The starting design is a 117-residue nanobody directed at a DUF3143 domain-containing protein from an unclassified Geminocystis. The target sequence may be just one domain of that protein. All structures and binding effects described here come from computation, and none has been measured in a lab.

Target: MPKLNPNSPLYNFPLPEIENWLKQMGCEQNPQQLNCWYIKKLEWEAEITLEIEDLNVNYLNAGADGSDIKRVFRYSLSRRDIEDAVFSGP

Starting nanobody: QVQLVESGGGLVQAGDSLRLSCAASGRTFSLNEMGWFRQAPGKERERVASIDLILEKPDYADSVKGRFTISRDNAKRTLYLQMNTLKPEDTAVYYCAAVTFGRTLYWGQGTQVTVSS

Co-folded model of the target and the binder:
Amino acid sequence: MPKLNPNSPLYNFPLPEIENWLKQMGCEQNPQQLNCWYIKKLEWEAEITLEIEDLNVNYLNAGADGSDIKRVFRYSLSRRDIEDAVFSGP
Amino acid sequence: QVQLVESGGGLVQAGDSLRLSCAASGRTFSLNEMGWFRQAPGKERERVASIDLILEKPDYADSVKGRFTISRDNAKRTLYLQMNTLKPEDTAVYYCAAVTFGRTLYWGQGTQVTVSS
Repeated sequence: MPKLNPNSPLYNFPLPEIENWLKQMGCEQNPQQLNCWYIKKLEWEAEITLEIEDLNVNYLNAGADGSDIKRVFRYSLSRRDIEDAVFSGP
Repeated sequence: QVQLVESGGGLVQAGDSLRLSCAASGRTFSLNEMGWFRQAPGKERERVASIDLILEKPDYADSVKGRFTISRDNAKRTLYLQMNTLKPEDTAVYYCAAVTFGRTLYWGQGTQVTVSS
């Protein structure tokens, strides 16, 4: 069943497809903040926020001093590039 | 609801190889990542190697890159750690770990690896 090419910019994906992609990657939607998503992995966890112009990632307590590490990805990046960058961890 | 059982540890000499196995049972279809951790006496537990089960992408601690290889056999539901060129500093209890899509973290009971010089 063909879908949008993963090498297409993320802004070309309808929101339901972005949400399904996040679910398939293991993320859970925050029921009180619908643009906010969460994922837990063996060594890291992150909050992913779908803002108007970009996807924000906050890697919780990932810094050497226990601070958060924040990354911002513009929607002009492809889904594949964002996937590789975000889900590889901080 | 997921059980992890490690095996393959033992006493070996520096330069030897060992292969660890982690048999996973139960509701393993929900796993999103698996890995190997180790803990030496008096030290904190550290990640050795892990593999993202969706992307099928392994990752290694710097101290073991080029010497250790993580792999899995989906048909047998088994995770492996091939440890080559073992050093005394690799001596530790090695633990298999897994995390589910539902955020549940599972640990095995551990297997001892002892490397003498």

Residues are numbered sequentially along each chain, not by an antibody scheme. The nanobody gathers around a target loop made of Lys41, Leu42 and Glu43. From CDR1, Asn32 hydrogen-bonds to target Lys41, while Glu33 lies against Lys41 and Leu42 and bonds to the latter's backbone. Framework Phe37 meets target Leu42 and Glu43, and framework Arg47 forms a salt bridge with Glu43.

In CDR2, Asp52 pairs with target Lys41, Ile54 and Leu55 rest on target Met25, and Lys57 hydrogen-bonds to target Ser88. In CDR3, Val99 sits against the same loop, Phe101 covers target Gly26, and Arg103 reaches target Glu28, Tyr38 and Lys40.

## Round 1: positions 98 and 101

What do Ala98Ile and Phe101Ser do to the nanobody?

Prediction: The pair ranks lower than the starting design. Ala98 only grazes target Leu42, and Phe101 rests on target Gly26. The variant has no reliable pose, so added bulk at 98 and the missing ring at 101 both remain suspects.

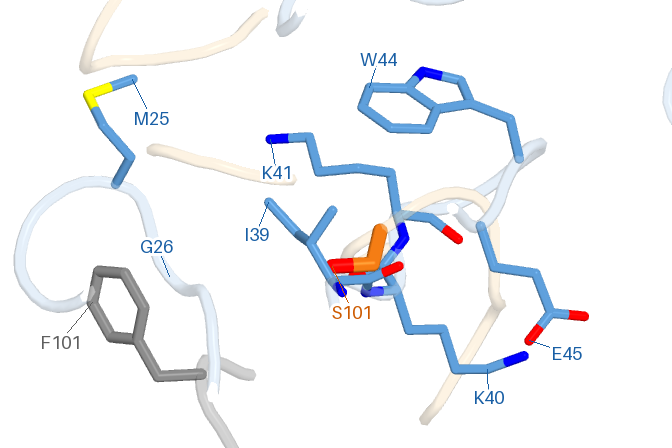
Phe101Ser on the earlier pose near target Met25, Gly26 and Lys41, with the old side chain gray, the new one orange and target residues blue. Throughout, dashed lines are the polar contacts of just the one model drawn; the text counts only contacts that most of the models share.

## Round 2: position 97

How does Ala97Phe fare?

Prediction: It is expected to hurt. Ala97 lightly touches target Leu42, and with phenylalanine there the complex cannot be modelled confidently. There may be too little room for a ring.

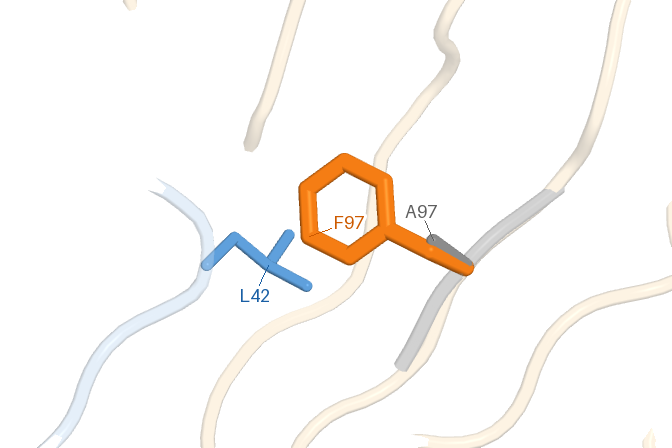
Ala97Phe, laid onto the earlier pose beside target Leu42.

## Round 3: positions 54, 99 and 105

What comes of combining Ile54Val, Val99Ile and Leu105Thr?

Prediction: This variant ranks far higher, and all three mutations carry forward. Position 54 stays on target Met25, and 105 still just brushes target Leu42. Ile99 extends valine's contact with target Lys41 and Leu42 to Lys40, plausibly because lysine's long carbon stem offers a nonpolar surface. The binder's Asn32 also gains a hydrogen bond to the backbone of target Met25. This round alone cannot divide the credit.

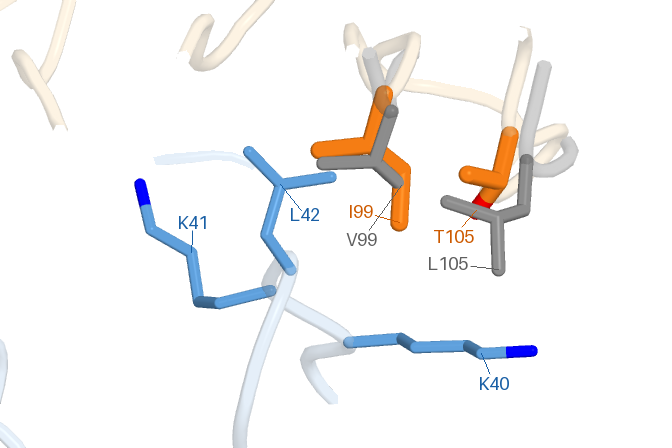
Val99Ile and Leu105Thr with target Lys40, Lys41 and Leu42.

## Round 4: positions 54 and 101

What is the effect of Val54Phe with Phe101His?

Prediction: They rank far below the best design so far. Phe54 keeps target Met25 and adds Gln24, while His101 stays on target Gly26. However, the binder's Asn32 loses its bond to the Met25 backbone. The larger residue at 54 may shift the fit, though the more polar ring at 101 could also be responsible.

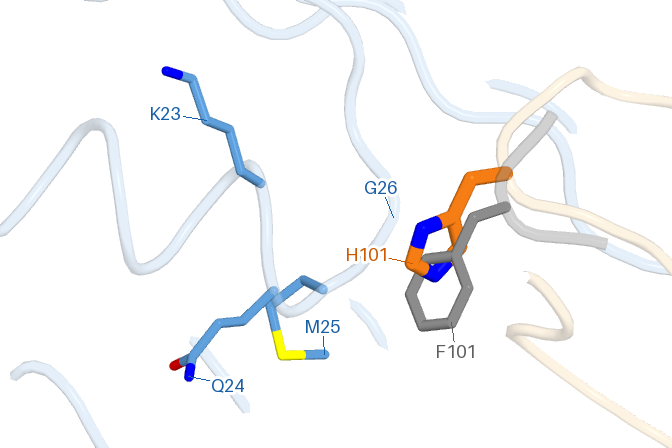
Phe101His near target Gln24, Met25 and Gly26.

## Round 5: position 99

What happens with Ile99Val, a return to the starting residue?

Prediction: The reversal ranks lower. Valine touches target Lys40, Lys41 and Leu42 just as isoleucine does, and the binder's Arg103 gains a backbone hydrogen bond with Lys40. Yet Asn32 loses its bond to target Met25. This isolates Ile99 as a contributor to round 3, perhaps because its extra carbon seats the neighboring CDR1 better.

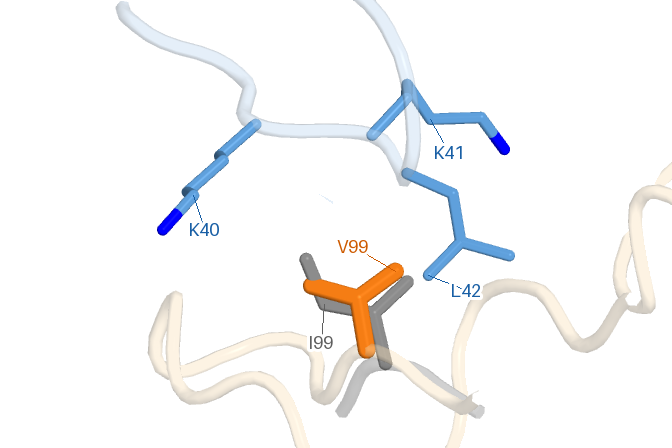
Ile99Val against target Lys40, Lys41 and Leu42.

## Round 6: positions 32 and 99

Where do Asn32Ile and Ile99Phe leave the design?

Prediction: They leave it far lower in the ranking, with no dependable pose. Isoleucine lacks the amide that lets Asn32 bond to target Met25 and Lys41, and phenylalanine may crowd the target loop where Ile99 sits. Either could account for the drop.

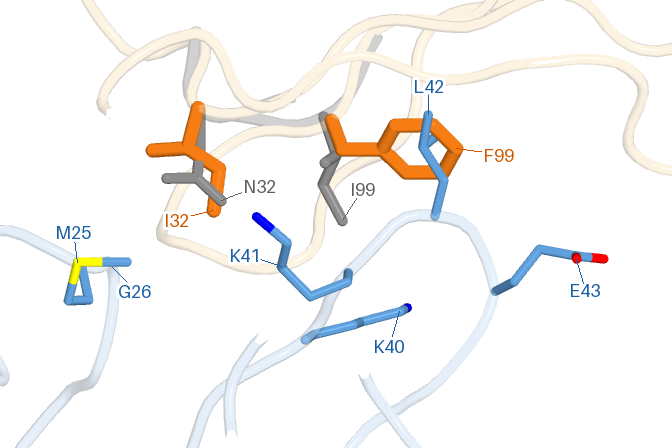
Asn32Ile and Ile99Phe on the earlier pose, near target Met25 and Lys40 to Glu43.

## Round 7: positions 52 and 103

How does the interface respond to Asp52Ala and Arg103Ile?

Prediction: Together they are expected to hurt badly. Asp52 forms a salt bridge with target Lys41, and Arg103 forms one with target Glu28. Neither nonpolar replacement can do that, and no convincing pose emerges. The separate costs are unknown.

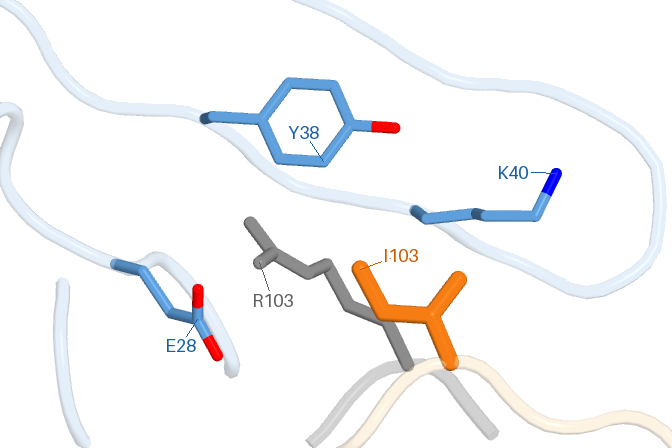
Arg103Ile with target Glu28, Tyr38 and Lys40.

## Round 8: positions 32, 55 and 103

What follows from Asn32Gly, Leu55Met and Arg103Gly?

Prediction: The trio ranks much lower. Gly32 gives up the bonds to target Met25 and Lys41. Gly103 loses target Glu28 and Tyr38 and only skims Lys40. Met55 stays on target Met25 and trades Glu83 for Phe87. The two lost side chains seem the likeliest cause.

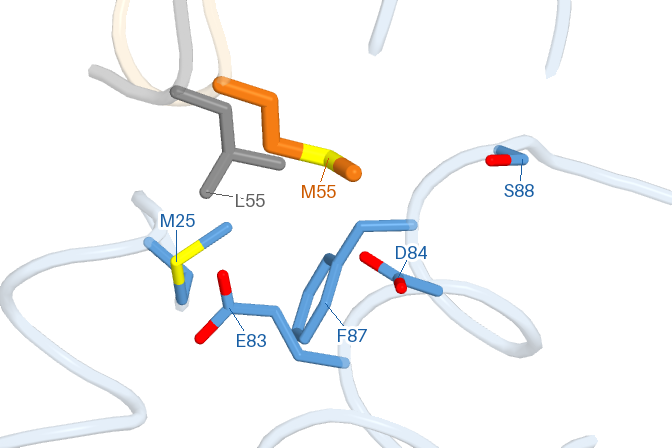
Leu55Met among target Met25, Glu83 and Phe87.

## Round 9: positions 34 and 55

What about Met34Glu together with Leu55Arg?

Prediction: The pair is expected to help and joins the best design so far. Position 34 remains marginal to target Leu42. Arg55 keeps leucine's contact with target Met25 and leaves Glu83, instead lying against Phe87, bonding to its backbone and forming a salt bridge with Asp84. Elsewhere, the binder's Arg103 now also packs against target Glu28.

Arginine suits this mixed patch, with a nonpolar stem and a positive tip for the acidic helix. It probably drives the gain, but it is not tested apart from Glu34.

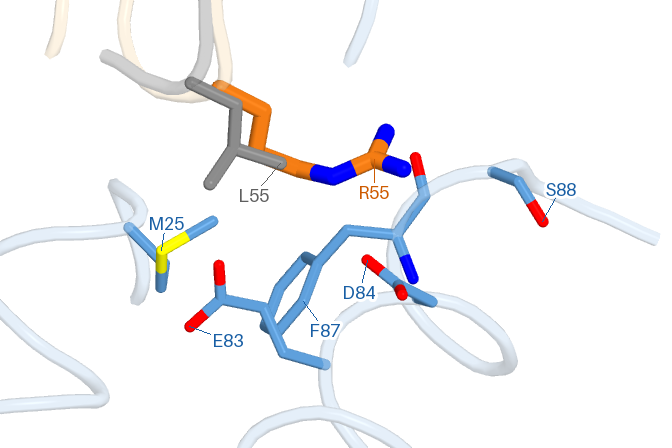
Leu55Arg with target Met25, Asp84 and Phe87.

## Round 10: position 103

How does Arg103His compare?

Prediction: Histidine ranks higher and is kept. The salt bridge to target Glu28 disappears, but the ring still lies against target Glu28, Tyr38 and Lys40, adds Ile39, and hydrogen-bonds to the Gly26 backbone. The binder's Arg55 also picks up a bond to target Ser88. A compact polar ring that fits closely appears to be worth more here than an exposed charge pair.

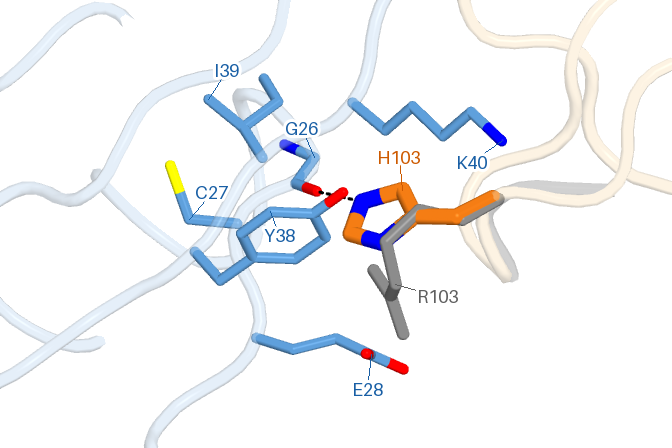
Arg103His beside target Gly26, Glu28 and Tyr38 to Lys40.

## Round 11: position 32

What does Asn32Gly do by itself?

Prediction: It is expected to hurt. Glycine loses the hydrogen bonds to target Met25 and Lys41, retaining only a faint touch on Lys41. A new bond from the binder's His103 to the target Lys40 backbone does not compensate. Asparagine's value seems to lie in bridging separate stretches of the target.

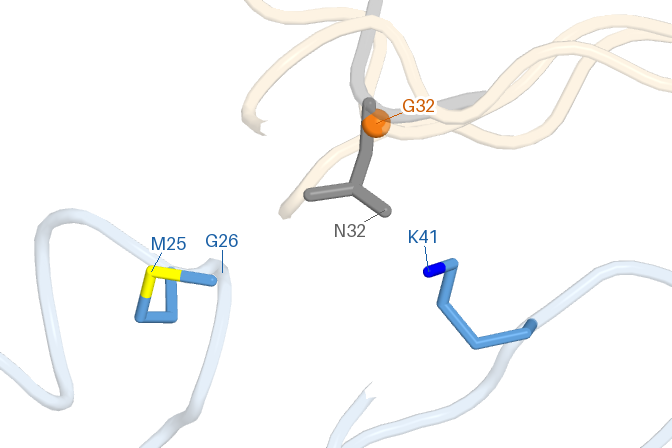
Asn32Gly near target Met25, Gly26 and Lys41.

## Round 12: position 35

What is the result of Gly35Trp?

Prediction: The design falls far down the ranking. Gly35 lies at the edge of target Leu42, and the tryptophan variant finds no trustworthy pose. As at position 97, a small residue may be leaving space that the leucine needs.

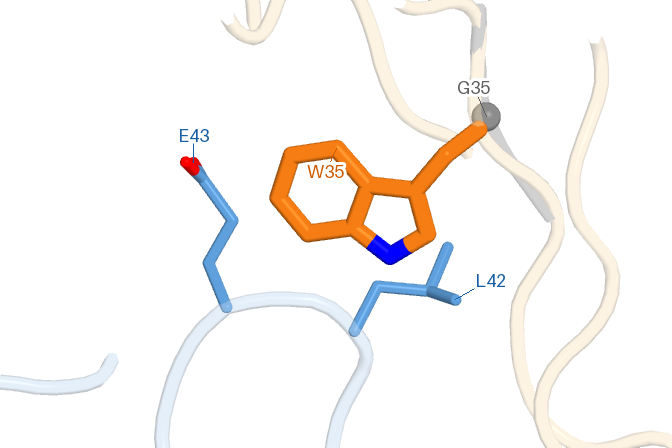
Gly35Trp on the earlier pose, beside target Leu42 and Glu43.

## Round 13: position 99

How does Ile99Thr perform?

Prediction: Threonine ranks lower. It keeps target Leu42 but lets go of Lys40 and Lys41. The binder also loses Asn32's bond to target Met25 and Ala97's packing against Leu42. Like valine, threonine is shorter than isoleucine, which suggests that reach matters here, and its hydroxyl may suit this surface poorly.

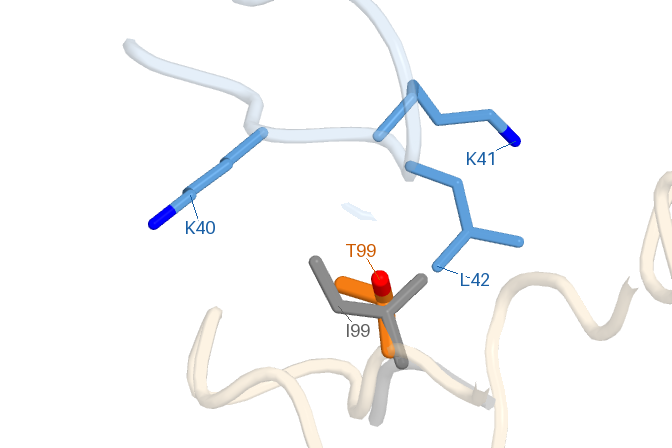
Ile99Thr with target Lys40, Lys41 and Leu42.

## Round 14: positions 32, 102 and 103

What do Asn32Thr, Gly102Ser and His103Arg add up to?

Prediction: They rank below the best design so far. Thr32 fails to reproduce asparagine's bonds, and Ser102 loses glycine's slight touch on target Glu28. Arg103 regains its salt bridge with Glu28 but gives up target Gly26 and Ile39, while the binder's Arg55 loses target Ser88. This agrees with rounds 10 and 11, leaving the role of Ser102 unresolved.

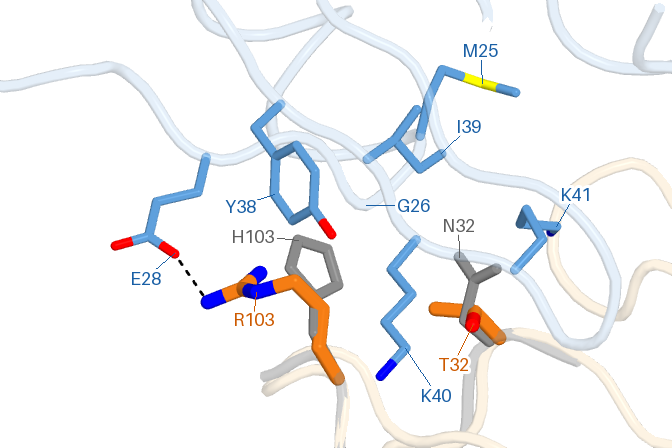
His103Arg and Asn32Thr near target Met25, Gly26, Glu28, Tyr38 and Lys41.

## Round 15: positions 34, 54 and 55

How do Glu34Arg, Val54Phe and Arg55Tyr work together?

Prediction: A large loss is expected. Position 34 still only grazes target Leu42, and Phe54 moves from target Met25 to Gln24. Tyr55 keeps Met25 but loses arginine's links to target Asp84, Phe87 and Ser88, a likely source of the damage. The binder's Asn32 also loses its Met25 bond, as it does alongside Phe54 in round 4.

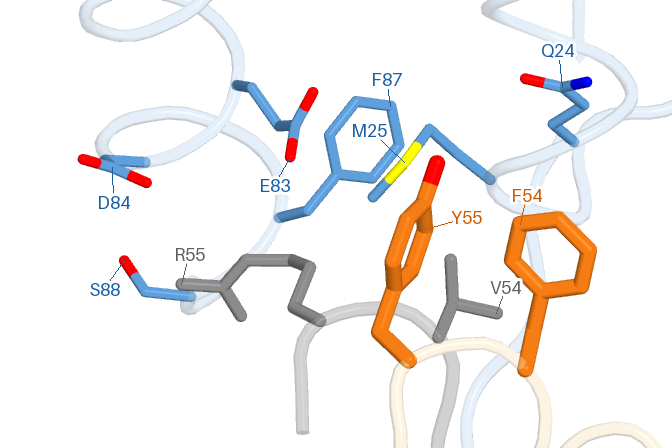
Arg55Tyr and Val54Phe with target Gln24, Met25, Asp84, Phe87 and Ser88.

## Round 16: position 105

What does Thr105Val change?

Prediction: The ranking stays about level, and threonine remains. These similarly shaped residues both make only glancing contact with target Lys40 and Leu42, so the hydroxyl seems to matter little.

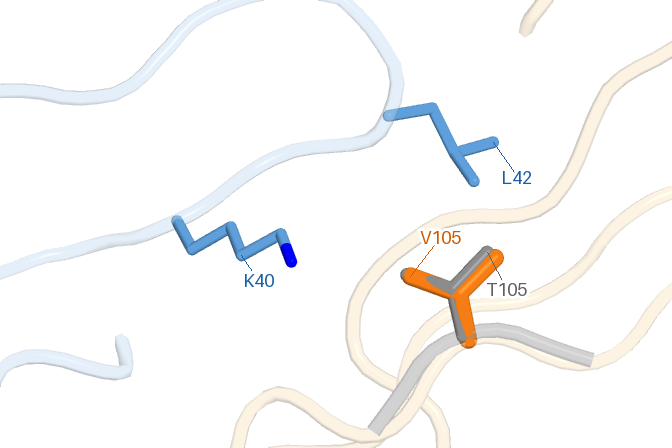
Thr105Val near target Lys40 and Leu42.

## Round 17: positions 35, 54 and 103

What happens under Gly35Trp, Val54His and His103Leu?

Prediction: This combination ranks far lower, and its pose is uncertain. His54 puts a polar ring where valine meets target Met25, and Leu103 cannot make histidine's bond to target Gly26. Since Gly35Trp alone causes a large drop in round 12, little can be concluded about the other two.

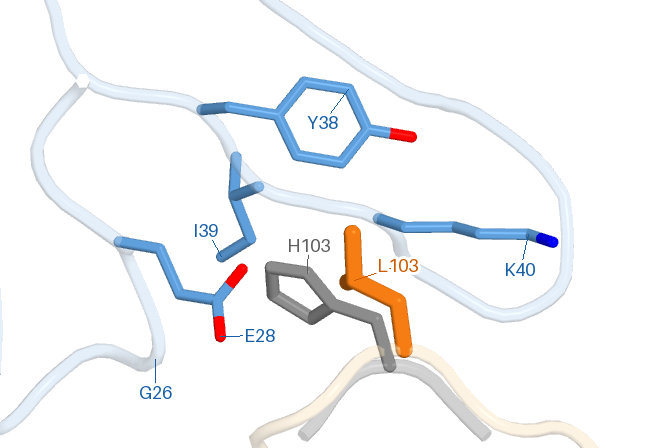
His103Leu on the earlier pose, by target Gly26, Glu28 and Tyr38 to Lys40.

## Round 18: positions 99 and 103

How do Ile99Trp and His103Gln turn out?

Prediction: They are expected to hurt considerably, and no clear pose is found. Tryptophan may be too large for Ile99's place against target Lys40, Lys41 and Leu42, echoing phenylalanine in round 6. Glutamine also removes the ring that rests on the target's Tyr38 strand, so the blame cannot be assigned.

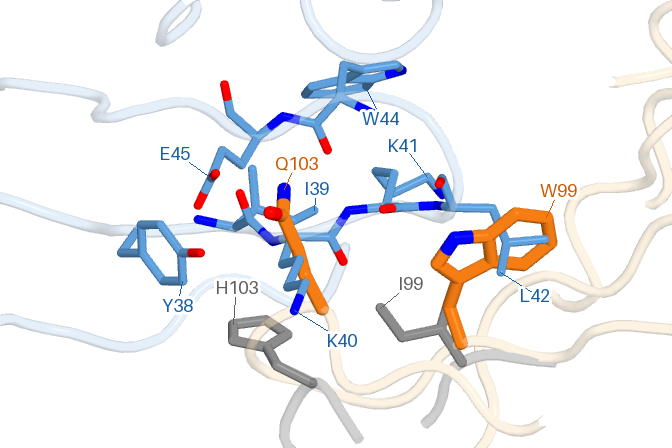
His103Gln and Ile99Trp on the earlier pose, along target Tyr38 to Leu42.

## What the target wants

The overall best design comes from round 10 and carries Met34Glu, Ile54Val, Leu55Arg, Val99Ile, Arg103His and Leu105Thr. It ranks far above the start, with a confidently predicted interface.

Final nanobody: QVQLVESGGGLVQAGDSLRLSCAASGRTFSLNEEGWFRQAPGKERERVASIDLVREKPDYADSVKGRFTISRDNAKRTLYLQMNTLKPEDTAVYYCAAITFGHTTYWGQGTQVTVSS

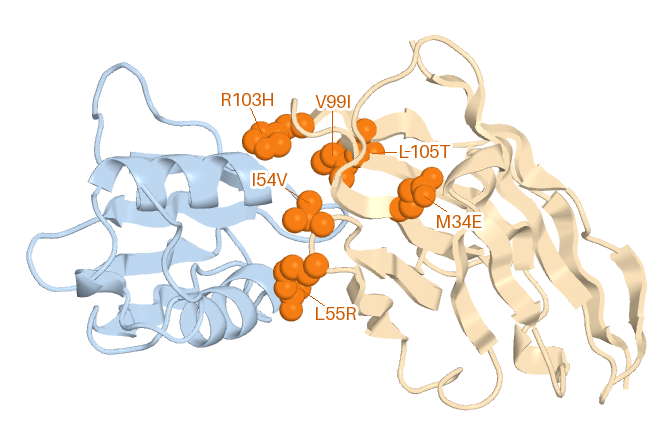
The final complex, with the target pale blue, the binder pale orange and side chains that differ from the start shown as orange spheres.

The predictions favor a close fit around the target's Lys41 to Glu43 loop. Binder position 99 does best with isoleucine, ahead of the shorter valine and threonine. Asn32 supplies an amide that links target Lys41 to the Met25 backbone. Binder Glu33, Phe37, Arg47 and Asp52 complete this core, with Asp52 and Arg47 matching the loop's charges, although none is tested alone.

On the flanks, the predictions favor histidine at binder position 103, lying along target Tyr38 to Lys40 and bonding to Gly26. They also point to a long, positive arginine at 55 for target Asp84, Phe87 and Ser88, a modest nonpolar residue at 54 for Met25, and keeping Phe101 over Gly26, though that evidence comes from combined mutations. Position 105 accepts threonine or valine.

The main things to avoid are large rings at binder positions 35 and 97, next to target Leu42, and the loss of Asn32's hydrogen bonds. Aromatic residues at 54 and 99 also look risky, since every variant carrying one ranks far lower, albeit always alongside other mutations.